Mutating a helical minibinder against a Sordariales protein

A surface that mixes exposed hydrocarbon with acids and bases poses a chemical problem: a binder must cover the nonpolar patches without stranding the charges beside them. Such a site lay on the helices of the target, an azaphilone pigments biosynthesis cluster protein L N-terminal domain-containing protein from Sordariales.

Target sequence: MDPLSIAASSFGIVGAIAKASISIMEFSQQAKDAAEDLQRVSSELQALSAILDPLARNVSRAPQGTVPAALAQQLGSSLDGCALVVARIETAVEKYQKDGAWTRTKWVMFGRGDVEKLRSSLEAYKMALSLGLHVVSV

Starting binder, 77 residues: MRIEQLRRLLDRATRIHEVKMEALIRRFERAERSGRLTPEVRREIKSALRAVIRARERTVKRLIELLRREQREEQQQ

Computed backbone of the complex, before any changes:
């Protein structure tokens, strides 16, 4: 993946995070009992966006050939995984929002765990992308 | 230089859209705190936010395309 493709993907994920934030805002309004769990997810998404935005800007400015091919490959792989997880968070949140029979029990038994696994996956991608940002920022 | 101009445009456009997205999120939060988050206001904020996200996506796609074209031309010289 070339630096401009990395930049485009990073900006795209920032947009996907904003879309997921809409779904989280909607579910939080309907299910106040899940609000603390959803706040943790929202906080992680905002932290990810704060890494992706400067990553995109720095790689779009990088002179040609200054991003090592191995680093570009690693960043591309991490961005692909990250995009998938952000999309899955949005889908999971929308699933429980649309169910019509929202209950605390349903969230505790199923939704919380599913969404926490997705949030935990973001931590690994966030760390990998943060390291990549540090390398390209010199 | 054309490339530097395009990079500055990308920075400015994405920052403008970011500010708009943040303002809409803050408006949602204020409406919720004040008890004024009616179904109509919620739909308006949601629609506006989606429109800003789509506009950002189009702008980024266009500017990245232009940057790629300018870089290819520079390499061919």
């Amino acid at each position: 993946m070339d630096p401009l493709s990395i930049a485009a993907s990073s900006f795209g994920i920032v947009g996907a995070i904003a879309k997921a934030s809409i779904s989280i805002m909607e579910f939080s309004q309907q299910a106040k009992d899940a609000a603390e769990d959803l706040q943790r997810v929202s906080s992680e998404l905002q932290a990810l966006s704060a890494i992706l935005d400067p990553l995109a800007r720095n790689v779009s400015r990088a002179p040609q050939g200054t991003v090592p091919a191995a680093l570009a490959q690693q960043l591309g792989s991490s961005l692909d995984g990250c995009a998938l997880v952000v999309a899955r968070i949005e889908t999971a949140v929308e699933k429980y929002q649309k169910d019509g029979a929202w209950t605390r029990t349903k969230w505790v038994m199923f939704g919380r765990g599913d969404v926490e696994k997705l949030r935990s996956s973001l931590e690994a991608y966030k760390m990998a992308l943060s390291l990549g940002l540090h390398v390209v920022s010199v | 230089m054309r490339i530097e101009q395009l990079r500055r445009l990308l920075d400015r456009a994405t920052r403008i859209h970011e500010v708009k997205m943040e303002a809409l999120i803050r408006r949602f939060e204020r409406a919720e705190r004040s008890g004024r988050l009616t179904p109509e206001v919620r739909r308006e904020i949601k629609s506006a936010l989606r429109a800003v996200i789509r506009a950002r996506e189009r702008t980024v796609k266009r500017l990245i395309e232009l940057l790629r074209r300018e870089q290819r031309e520079e390499q061919q010289q």

All structures and outcomes here were computed, not measured in a laboratory. Each round mutated the running best, initially the starting binder.

1. R7Q/R56Y/Q71E altered binder Arg7, which hydrogen-bonded to the backbone of target Ser60; Arg56, salt-bridged to target Asp53; and Gln71, which grazed target Leu4 and Gln64. The variant was predicted to be a severely compromised binder. No reliable pose emerged, so the cost of losing the arginines could only be suspected.

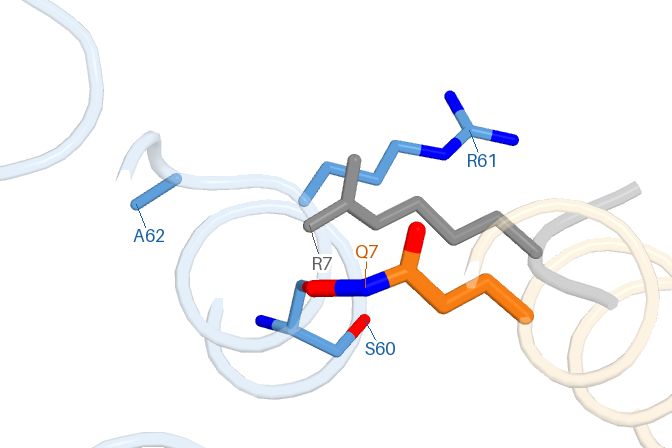
R7Q beside target Ser60, Arg61 and Ala62, with the old side chain gray, the new one orange and the target's residues blue. Each close-up shows one of several predicted models, with close polar atoms joined by dashes; only those that persist from model to model count as bonds in the text.

2. T14K/Q71N/Q75L replaced binder Thr14, which touched target Phe11 and hydrogen-bonded to Arg57, along with both glutamines near target Gln64. These mutations were expected to lower affinity sharply. The binder could not be placed with confidence; a lysine may have been repelled by target Arg57.

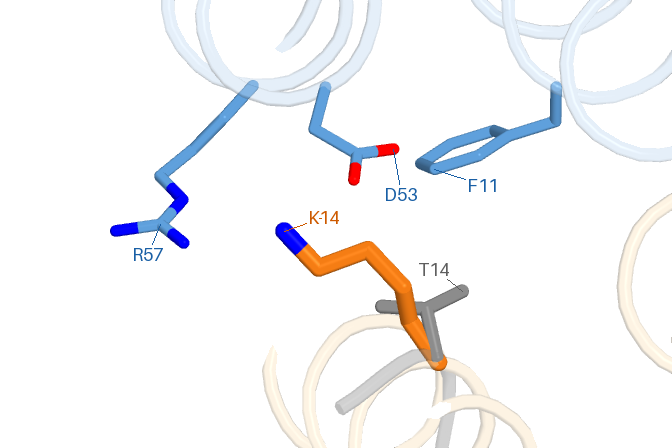
T14K with target Phe11, Asp53 and Arg57.

3. I53L/R56Y changed binder Ile53, lying against target Gly15 and Lys19, and Arg56, the partner of target Asp53. The modelled grip was far looser than that of the running best. Without a trustworthy complex, neither mutation could be singled out.

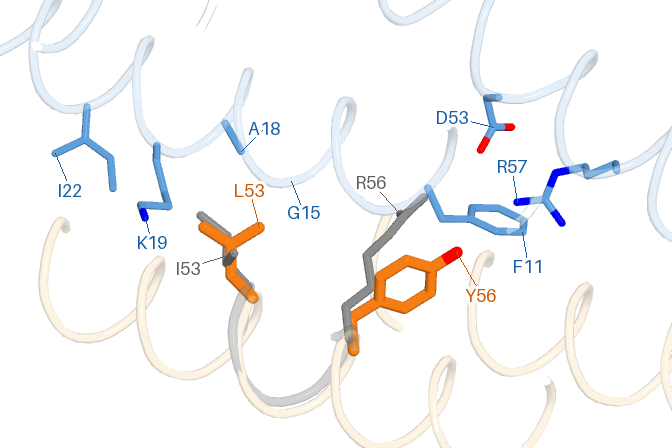
I53L/R56Y overlaid on the earlier pose, with target Phe11, Gly15, Ala18, Lys19 and Asp53.

4. T14A/K46T/I53L removed the hydrogen bond from binder Thr14 to target Arg57 and the salt bridge from Lys46 to target Glu26, and again changed Ile53, over target Gly15 and Lys19. The combination seemed highly favorable to predicted binding and became the running best. Leu53 additionally reached target Ala18, Thr46 hydrogen-bonded to Glu26, and Ala14 only brushed its neighbors. Binder Phe28, Glu32 and Arg42 all gained contact with target Gln29, suggesting that the helices had settled differently, though no single mutation could be credited.

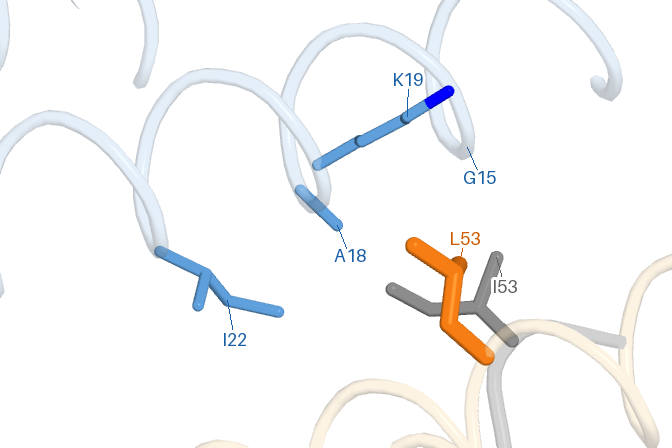
I53L with target Gly15, Ala18, Lys19 and Ile22.

5. T46S/E57M trimmed binder Thr46, which met target Ile22 and Glu26, and replaced Glu57, in faint contact with target Gly15. Carrying both, the binder was impaired in predicted binding. Ser46 kept the hydrogen bond to Glu26 but lost Ile22, and although Met57 reached target Phe11, binder Arg56 lost its hydrogen bond to that residue's backbone. These losses perhaps outweighed the new packing.

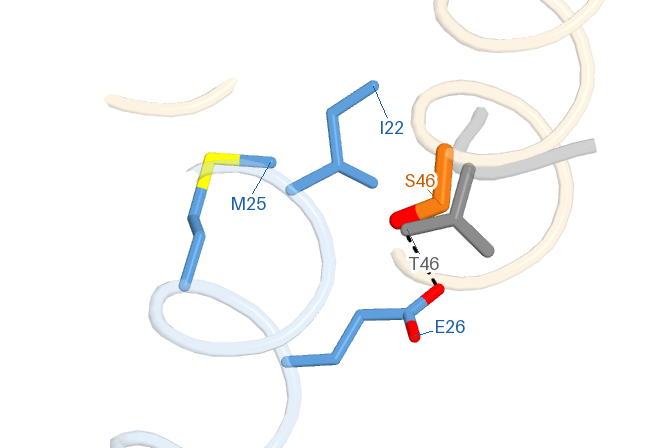
T46S with target Ile22, Met25 and Glu26.

6. D11Y/M21K/L49Y altered binder Asp11, loosely adjoining target Arg57 and Arg61, and Met21 and Leu49, resting on target Ala18 and Ile22 respectively. In the prediction, the variant behaved as a much weaker binder. Its position was unresolved, but added charge and bulk plausibly disturbed a nonpolar patch.

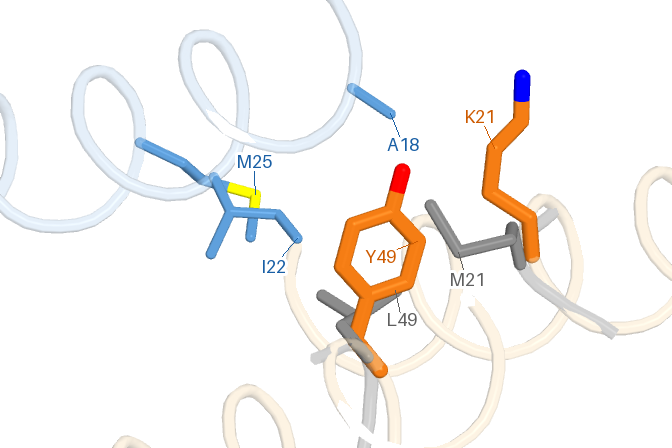
L49Y/M21K overlaid on the earlier pose, with target Ala18, Ile22 and Met25.

7. L53F/R56M replaced binder Leu53, covering target Gly15, Ala18 and Lys19, and Arg56, now touching target Val14 and the Phe11 backbone. The pair was expected to reduce affinity greatly. No dependable arrangement was found. Phenylalanine may have been too large, and methionine could not donate arginine's hydrogen bond.

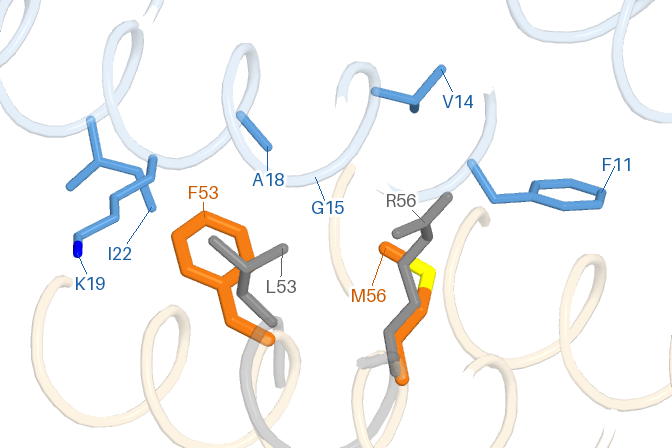
L53F/R56M overlaid on the earlier pose, with target Phe11, Val14, Gly15, Ala18 and Lys19.

8. D11Q/L53Q put amides in place of binder Asp11, at the fringe of target Arg57 and Arg61, and Leu53, over target Gly15, Ala18 and Lys19. The binder was modelled to hold the target more loosely than the running best did. Gln11 lay against both arginines, but Gln53 lost Gly15. A polar group probably suited that flat surface less well than leucine, though the neutralized aspartate may also have mattered.

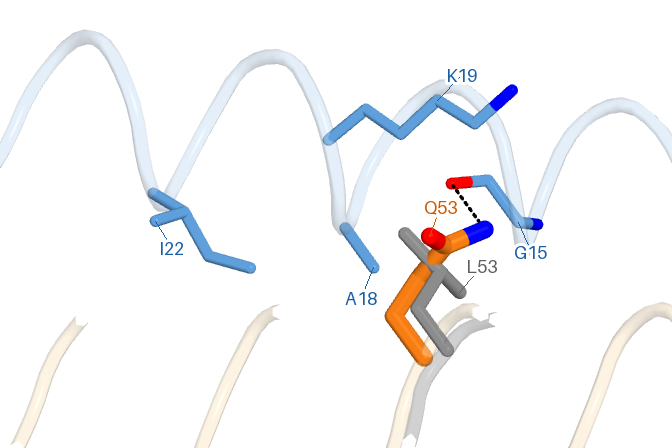
L53Q with target Gly15, Ala18, Lys19 and Ile22.

9. E32L/R50N/R56Y changed binder Glu32, hydrogen-bonded to target Gln29; Arg50, salt-bridged to target Glu26; and Arg56, beside target Phe11 and Val14. The set appeared strongly unfavorable to computed binding. The pose was uncertain, leaving the loss of polar anchors as only one possible explanation.

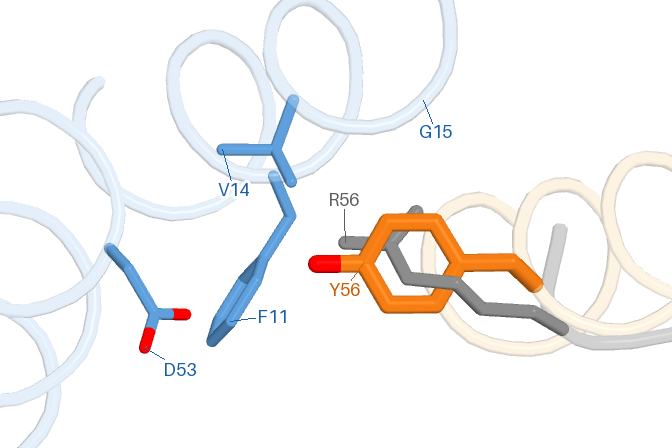
R56Y overlaid on the earlier pose, with target Phe11, Val14, Gly15 and Asp53.

10. E29Y/E32R/R56Y mutated binder Glu29, which had no stable partner, Glu32, bonded to target Gln29, and Arg56, bonded to the backbone of target Phe11. With these mutations predicted binding improved, and the variant became the running best. Tyr29 reached target Met25 and Ser42, and Arg32 hydrogen-bonded to target Ser28. Tyr56 kept the backbone bond while covering target Phe11, Val14 and Gly15. The broader packing apparently offset the lost contacts of binder Thr46. Since R56Y had also appeared in three badly weakened variants, its effect seemed to depend on the surrounding mutations.

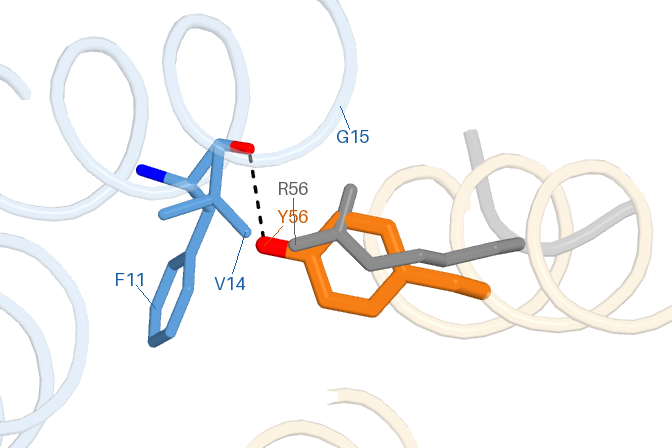
R56Y with target Phe11, Val14 and Gly15.

11. I25V/R32Q/L49E altered binder Ile25 and Leu49, both against target Met25, and Arg32, bonded to target Ser28. The variant was computed to be a far poorer binder. No convincing complex formed; burying a carboxylate against target Ile22 and Met25 would likely have been costly.

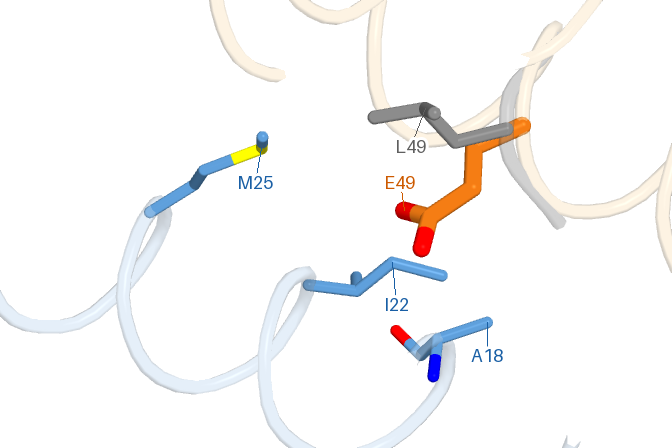
L49E overlaid on the earlier pose, with target Ala18, Ile22 and Met25.

12. A14V/R15K/L53F changed binder Ala14, lightly touching target Phe11, Asp53 and Arg57; Arg15, near the like charge of target Arg57; and Leu53, over target Gly15, Ala18 and Lys19. A steep fall in affinity was expected. The binder again lacked a credible pose, as in round 7, consistent with crowding by Phe53 but not proof of it.

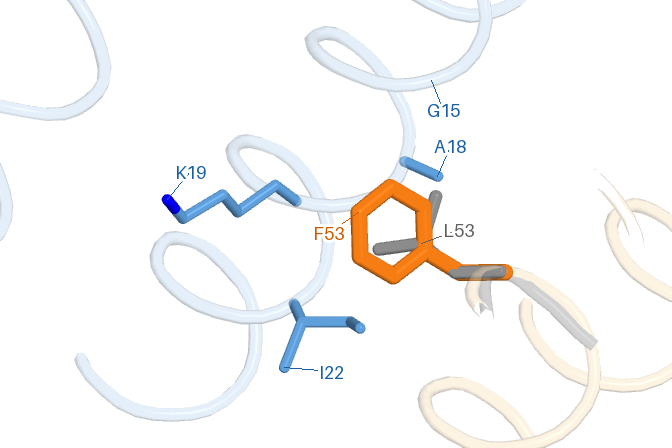
L53F with target Gly15, Ala18, Lys19 and Ile22.

13. H17V/M21L/R32I replaced binder His17, skimming target Val14 and Ala18; Met21, resting on target Ala18; and Arg32, bonded to target Ser28. The predicted grip was much looser than that of the running best. Isoleucine could not have kept arginine's hydrogen bonding, but no firm structure was available to establish the cause.

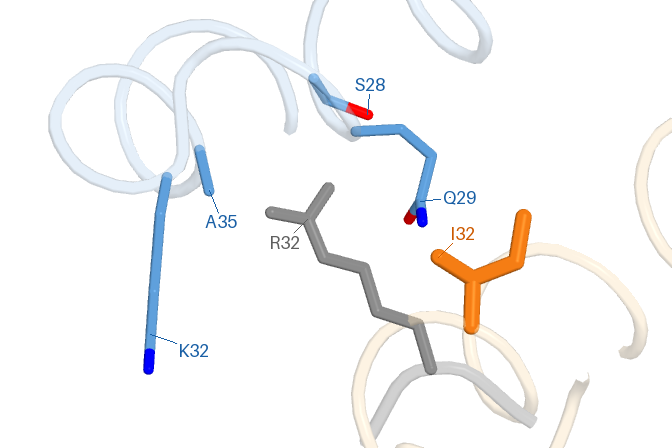
R32I overlaid on the earlier pose, with target Ser28, Gln29, Lys32 and Ala35.

14. L10Q/D11Q/Y29L mutated binder Leu10, against target Phe11; Asp11, against target Arg57; and Tyr29, against target Met25 and Ser42. Together they looked very unfavorable to modelled binding. The placement was unreliable, although lost nonpolar cover for target Phe11 was a plausible contributor.

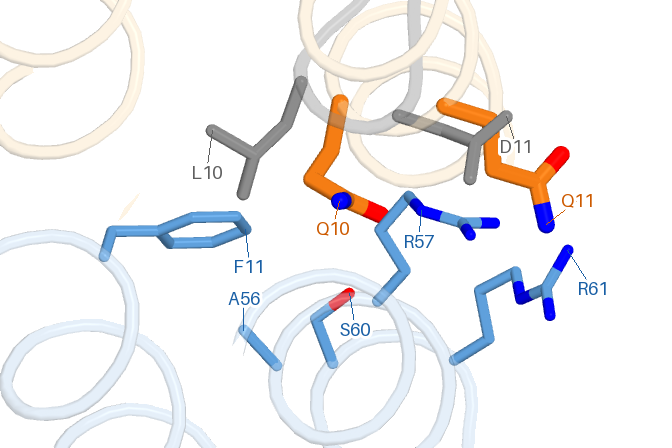
L10Q/D11Q overlaid on the earlier pose, with target Phe11, Arg57, Ser60 and Arg61.

15. L37Y/R42H replaced binder Leu37, in the loop, and Arg42, both touching target Gln29. Predicted binding was essentially unchanged, and the running best was retained. Both new residues kept that contact and His42 hydrogen-bonded to target Glu26, while binder Tyr29 lost target Met25. Gain and loss may have cancelled.

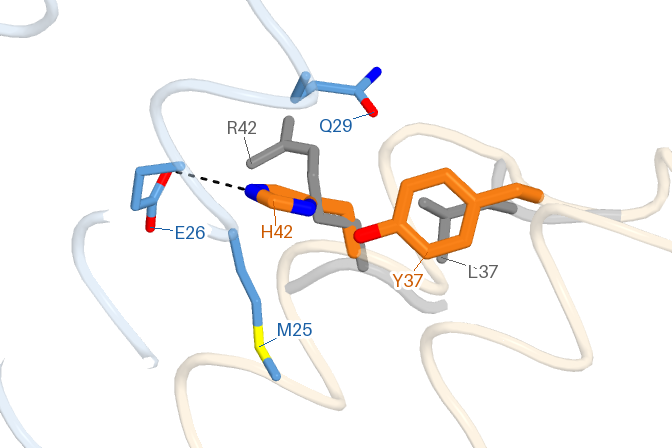
R42H/L37Y with target Met25, Glu26 and Gln29.

16. E18F/R42N changed binder Glu18, close to the like charge of target Asp53, and Arg42, against target Gln29. The variant was predicted to be an improved binder and was carried forward. Phe18 packed against target Val14, Ser49 and Asp53, and Asn42 hydrogen-bonded to the backbone of target Met25. Binder Tyr29 and Arg32 gained hydrogen bonds to target Ser42 and Gln39 respectively, while Arg7 lost its bond to target Ser60. Exchanging repulsion for packing probably helped, though the two mutations were not separated.

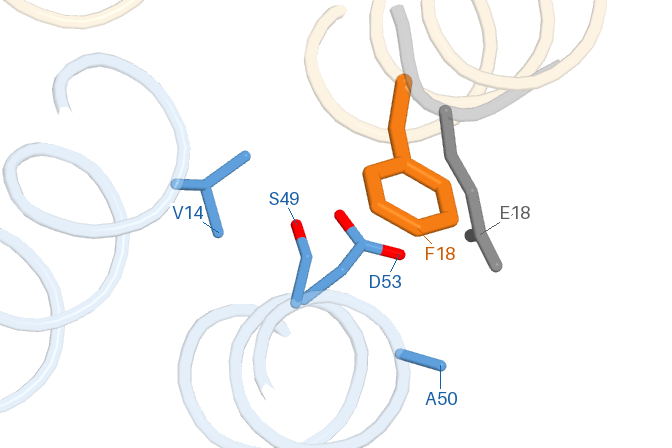
E18F with target Val14, Ser49, Ala50 and Asp53.

The best design overall carried T14A/E18F/E29Y/E32R/R42N/K46T/I53L/R56Y. It was predicted to bind far better than the starting binder, with a confidently modelled interface.

Final sequence: MRIEQLRRLLDRAARIHFVKMEALIRRFYRARRSGRLTPEVNREITSALRAVLRAYERTVKRLIELLRREQREEQQQ

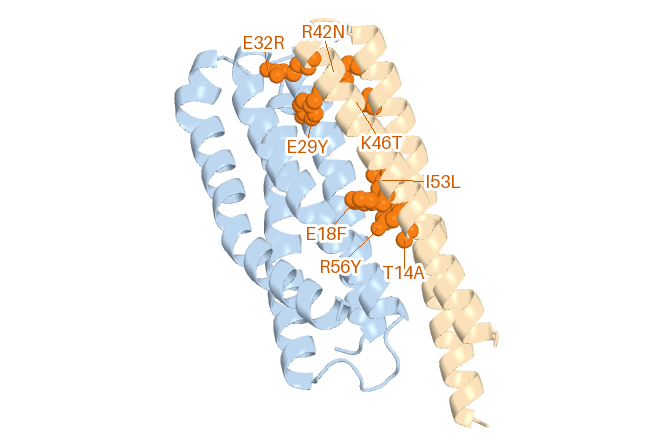
The final complex, with the target pale blue, the binder pale orange and side chains differing from the start as orange spheres.

The predictions favored a nonpolar core with a polar rim, although every mutation was judged in combination. Binder Leu10, Ala14, Val60 and Ile64 surrounded target Phe11, and Leu53 covered target Gly15 and Ala18. Binder Ile25, Phe28, Thr46 and Leu49 enclosed the patch formed by target Ile22 and Met25, while Ile64 and Leu67 met target Leu4. Aromatic rings suited binder positions 18, 29 and, in the appropriate background, 56, with both tyrosines also forming hydrogen bonds.

At the rim, the favored design paired binder Asp11 with target Arg57 and Arg61, Arg50 with target Glu26, and Arg68 with target Asp2, and kept hydrogen-bond donors at positions 32 and 42. The predictions argued, more tentatively, against phenylalanine or glutamine at binder position 53, charged or polar replacements at 10, 21 and 49, larger residues at 14, and an acid at 18 facing target Asp53.